Scientist: The target is an EthD domain-containing protein from Halobacteria.

Target sequence: MIKQVEFLVRRDEYDHEEFVEWWQGDHADLARDLPGLKRYSTSVPTNPEAVAYDGVLELAFDDMAALEDAFDSETGQAVMADAADYIDFDAGERMIVEETVHVDER

Starting minibinder: MTVVEATRELIAWLRANMGDTPRDKLLLGKALAFRLLFKKDPSRERADRKLERHFRELRERFGGAVEGAIQAHRRAYEAR

Colleague: Every structure and outcome here is computed, and none is confirmed by experiment.

Scientist: The first mutant carries F55W in binder helix 3, where Phe55 has no steady target contact. True or false: it is predicted to bind about as well as its parent, the best design so far?

Colleague: False; it is predicted to bind better and becomes the parent. Trp55 makes no steady contact either, so the interface contacts don't explain the gain.

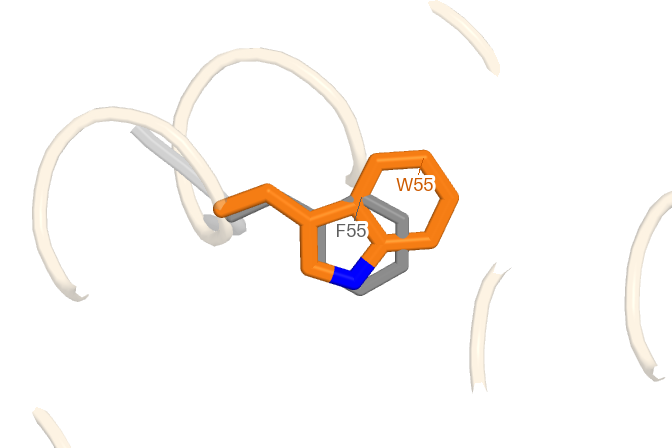
F55W is shown with the old side chain gray and the new one orange; target residues, otherwise blue, are too distant to appear. Here and below, any dashes link polar atoms that lie close in one sampled model; only those that persist from model to model count as bonds in the text.

Scientist: R35Y replaces a helix 2 arginine salt-bridged to target Glu74, and S43Q changes a loop serine with no lasting contact. Is this mutant expected to bind worse?

Colleague: No, better, and both changes are kept. Neither new residue holds a target contact, though binder Arg46 now rests against target Glu21. The Arg35 bridge seems dispensable, but neither change can be credited alone.

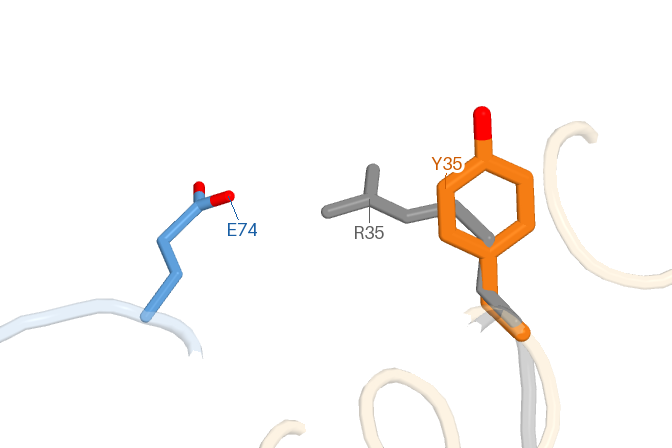
R35Y is shown with target Glu74.

Scientist: R44Y and R46E replace loop arginines, the first paired with target Asp26 and Asp29, the second with Glu21. Do they favour predicted binding or disfavour it?

Colleague: They disfavour it, so the parent stays. Binder Tyr44 hydrogen-bonds to target Asp26, but the salt bridges are gone, and binder Glu46 sits near target Glu21 and Asp26. Trading attraction for repulsion probably hurts on this acidic surface.

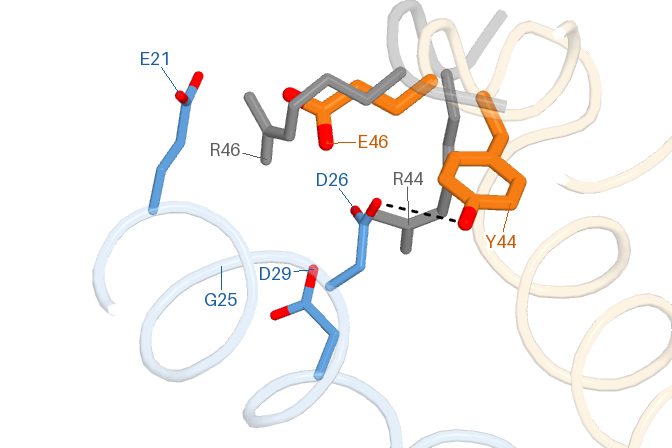
R44Y and R46E are shown with target Glu21, Gly25, Asp26 and Asp29.

Scientist: Binder Arg15, in helix 1, pairs with target Glu74. Binder Lys40, in helix 2, pairs with target Asp33 and hydrogen-bonds to the Asp29 backbone. Were the binder to carry R15H and K40Y, how would it fare?

Colleague: It is predicted to bind far worse than the parent, and both changes are dropped. No reliable placement on the target emerges. Losing two salt bridges together is a plausible cause.

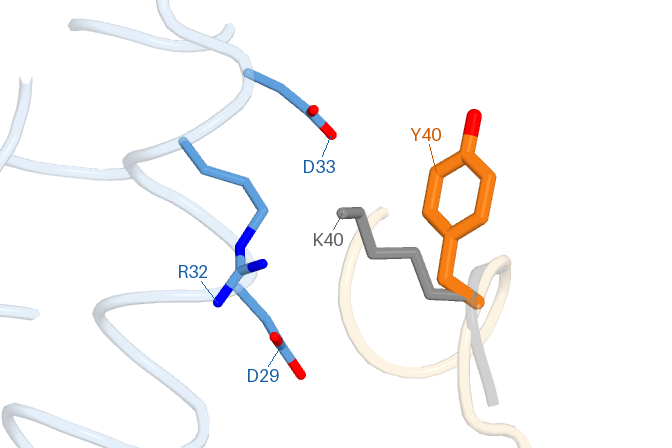
K40Y is overlaid on the parent's pose beside target Asp29, Arg32 and Asp33.

Scientist: Binder Lys30, in helix 2, lies against target Ala81 and pairs with Asp85. K30I comes with R44Y, which replaces the partner of target Asp26 and Asp29. Is this mutant predicted to be the better binder?

Colleague: No, far worse, and it is set aside. Its position on the target is too uncertain to read contacts from. Both replacements are uncharged, so lost pairing with the aspartates may be responsible.

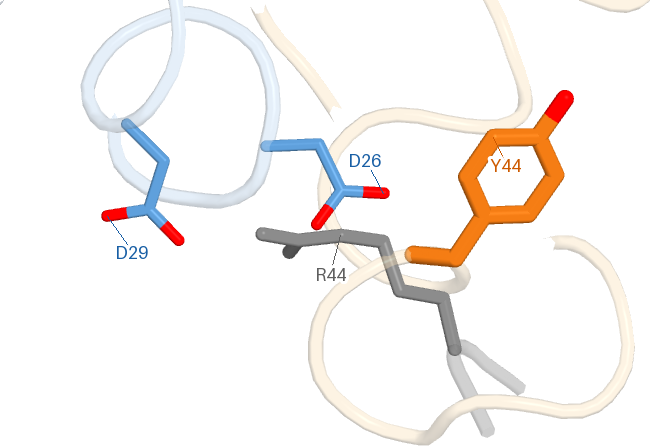
R44Y is overlaid on the parent's pose beside target Asp26 and Asp29.

Scientist: A33K changes a helix 2 alanine touching target Ala78, while R44N replaces the arginine bridging target Asp26 and Asp29. Does predicted binding rise?

Colleague: No, it falls sharply, and the parent stands. Binder Lys33 forms salt bridges with target Asp82 and Asp85, but binder Asn44 has no steady partner. Binder Lys30 also loses its packing against target Ala81, as does binder Leu37 against target Asp26 and Leu30. The longer side chain may displace helix 2, compounding the arginine's loss.

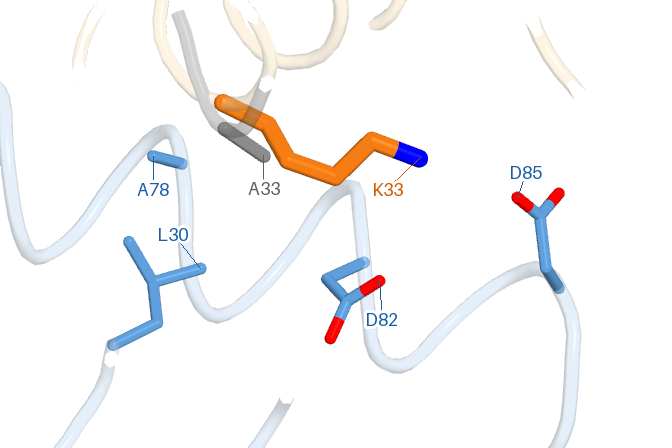
A33K is shown with target Leu30, Ala78, Asp82 and Asp85.

Scientist: G19E changes a loop glycine with no stable target contact. True or false: mutant and parent are predicted to bind about equally?

Colleague: True, and the change isn't kept. Binder Glu19 doesn't engage the target either, which probably explains the indifference.

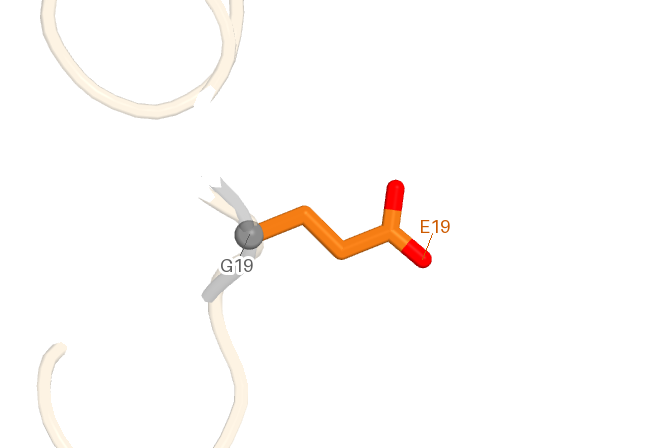
G19E is shown with no target residue near enough to draw.

Scientist: Q43N shortens a loop residue that also lacks a steady contact. Is this mutant expected to bind worse?

Colleague: No, about equally, so Gln43 stays. Binder Asn43 finds no partner. Binder Lys50 trades its bridge to target Asp82 for packing against Tyr86, perhaps an even exchange.

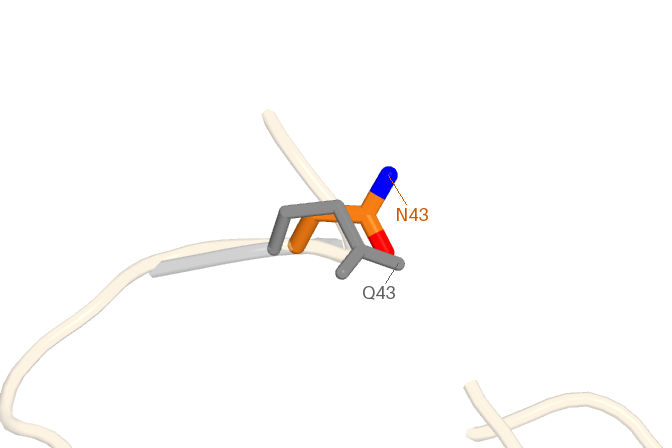
Q43N is shown with no target residue in range.

Scientist: Binder Leu36, in helix 2, touches target Leu30 and Thr75, and binder Arg46 pairs with target Glu21. Do L36F and R46V together favour modelled binding or disfavour it?

Colleague: They favour it, giving a new parent. Binder Phe36 keeps the leucine's contacts and adds target Glu74 and Ala78, while binder Val46 has none that persist. Binder Arg49 and Lys50 gain packing against target Tyr14 and Tyr86, respectively. The ring may fill its patch more fully, though the pairing obscures each change's share.

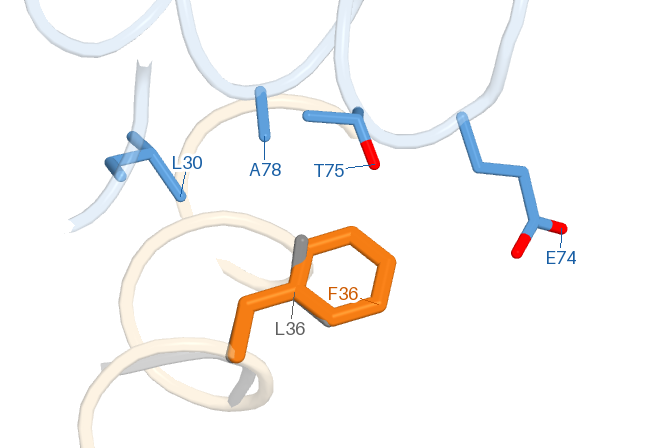
L36F is shown with target Leu30, Glu74, Thr75 and Ala78.

Scientist: Binder Gly19 still lacks a target partner. Were this new parent to carry G19E, how would it fare?

Colleague: Predicted binding is on par, so glycine remains. Binder Arg53 gains a hydrogen bond to target Tyr14, but the glutamate again makes no lasting contact.

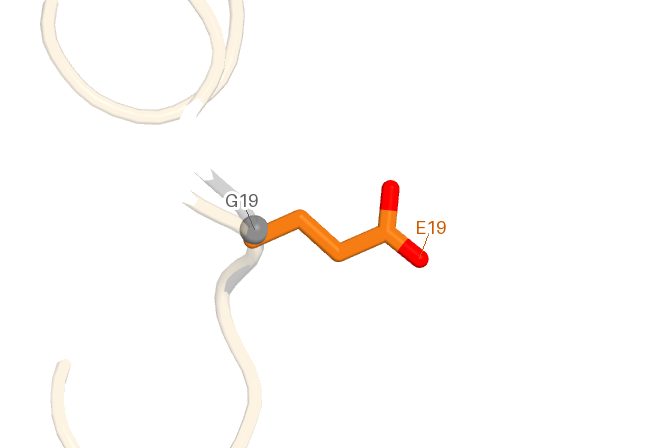
G19E is shown without target residues, none being close enough.

Scientist: F36L replaces the ring touching target Leu30, Glu74, Thr75 and Ala78, and R44A trims the arginine paired with target Asp26 and Asp29. Is this mutant predicted to bind better?

Colleague: No, worse, and neither change is kept. Binder Leu36 reaches only target Leu30 and Thr75, and binder Ala44 holds no contact. Reduced packing and lost salt bridges could both contribute.

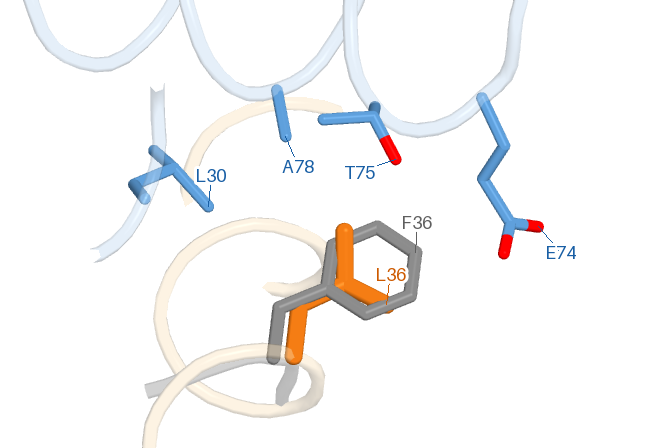
F36L is shown with target Leu30, Glu74, Thr75 and Ala78.

Scientist: Binder Glu45, in the loop, only grazes target Asp26. Does computed binding rise after E45D?

Colleague: No, it stays about flat, and the parent is retained. Binder Asp45 has the same charge and marginal contact, so presumably little changes for the target.

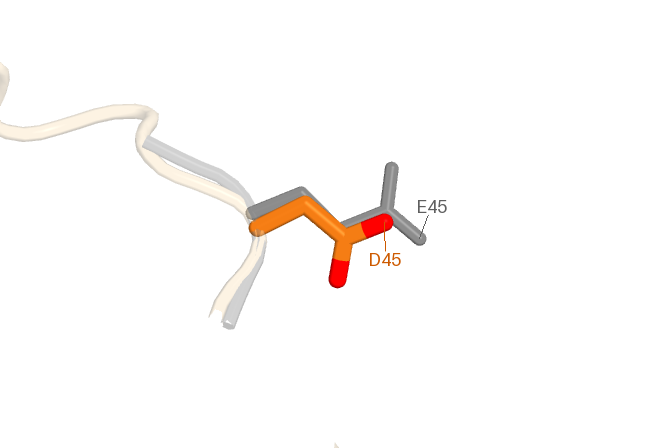
E45D is shown with no target residue close enough to include.

Scientist: Binder Leu37, in helix 2, touches target Asp26 and Leu30. Binder Arg49, in helix 3, lies against target Tyr14 and pairs with Glu18. True or false: L37Y with R49H leaves predicted binding about equal?

Colleague: False; the mutant is predicted to bind worse and is discarded. Binder Tyr37 keeps the packing and hydrogen-bonds to target Asp82 and the Asp26 backbone, but binder His49 loses both partners. The new bonds may not repay that loss, or the cost of burying a hydroxyl.

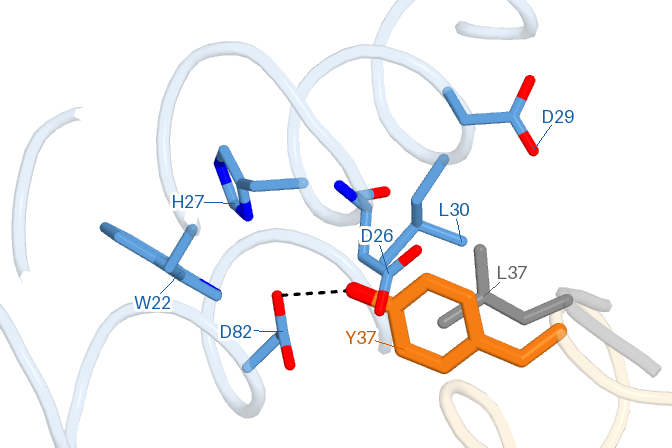
L37Y is shown with target Trp22, Asp26, His27, Asp29, Leu30 and Asp82.

Scientist: K30L replaces the lysine contacting target Ala81 and Asp85, and R53H a helix 3 arginine bridging target Glu13 and Asp85. Is this mutant expected to bind worse?

Colleague: Yes, far worse, so the parent stays. No trustworthy bound arrangement appears, possibly because target Asp85 loses both its positive partners. Histidine is mostly uncharged at neutral pH, making it a poor substitute.

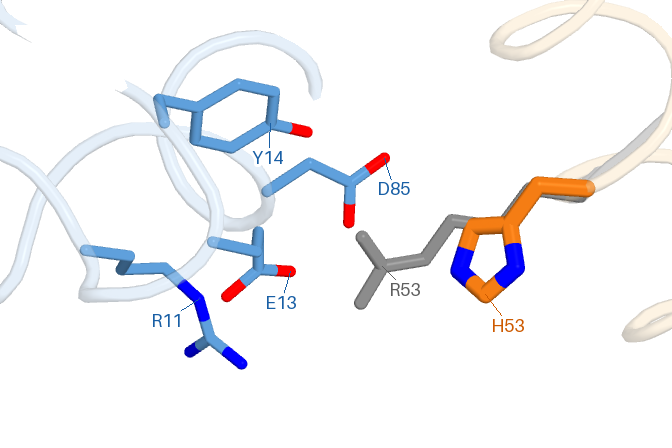
R53H is overlaid on the parent's pose beside target Arg11, Glu13, Tyr14 and Asp85.

Scientist: K30A alone changes that same lysine beside target Ala81 and Asp85. Does it favour predicted binding or disfavour it?

Colleague: It strongly disfavours it and is dropped. The binder shifts, bringing its Ala30 against target Gln77, while its Arg53 loses the bridge to target Glu13 and packing against Asp85. This suggests that Lys30 anchors the pose, consistent with both double mutants lacking it.

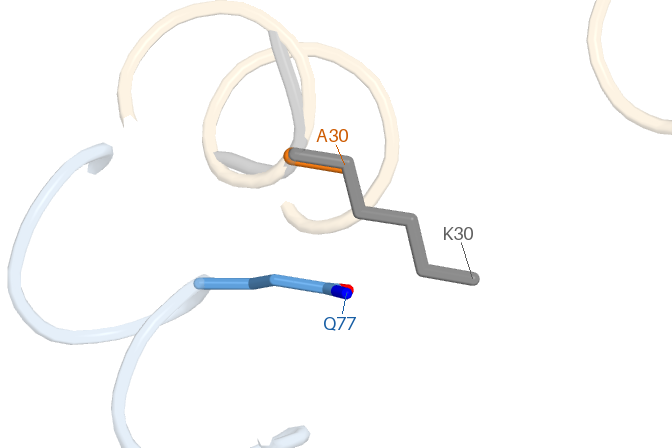
K30A is shown with target Gln77, the parent overlaid on the mutant's pose.

Scientist: Binder His73, in helix 4, has no persistent target contact. Were the binder to carry H73F, how would it fare?

Colleague: It is predicted to bind better than the parent, and the change is kept. Binder Phe73 also stays off the target, though binder Arg53 gains a hydrogen bond to target Tyr14. That bond appears with G19E too, without benefit, so the contacts leave this gain unexplained.

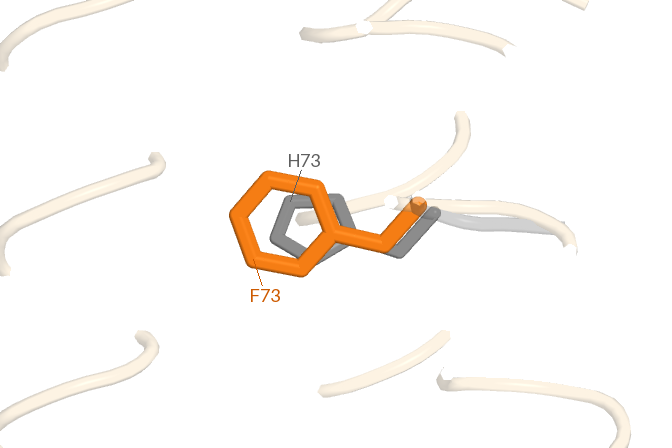
H73F is shown with no target residue nearby to draw.

Scientist: Which design is best overall?

Colleague: The one carrying R35Y, L36F, S43Q, R46V, F55W and H73F. It has a confidently modelled interface and is predicted to bind far better than the start.

Final sequence: MTVVEATRELIAWLRANMGDTPRDKLLLGKALAFYFLFKKDPQREVADRKLERHWRELRERFGGAVEGAIQAFRRAYEAR

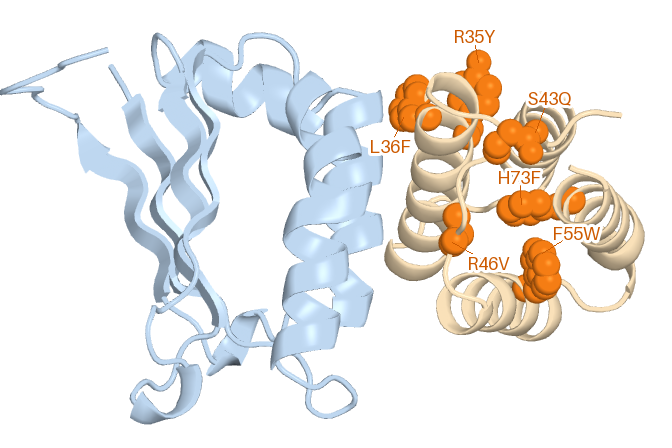
The final complex is shown with the target pale blue, the binder pale orange and side chains differing from the start as orange spheres.

Scientist: What does this target want from a binder?

Colleague: The predictions favour positive side chains around a nonpolar centre. The clearest case is binder Lys30, facing target Asp85. Paired changes also point to binder Arg44 for target Asp26 and Asp29, and more tentatively to binder Arg15 for target Glu74, binder Lys40 for target Asp29 and Asp33, binder Arg49 for target Tyr14, and binder Arg53 for target Glu13 and Asp85.

Against target Leu30 and Ala78, they favour a helix 2 with small Ala33, aromatic Phe36 and aliphatic Leu37, though none is tested alone. Away from the interface, binder Trp55 and Phe73 each improve predicted binding, perhaps through the binder's own fold.

Not every salt bridge seems necessary, since binder Arg35 and Arg46 both disappear in improved mutants. The predictions do argue against neutralising the other charges named here, placing an acidic residue near target Glu21 and Asp26, and probably crowding binder position 33.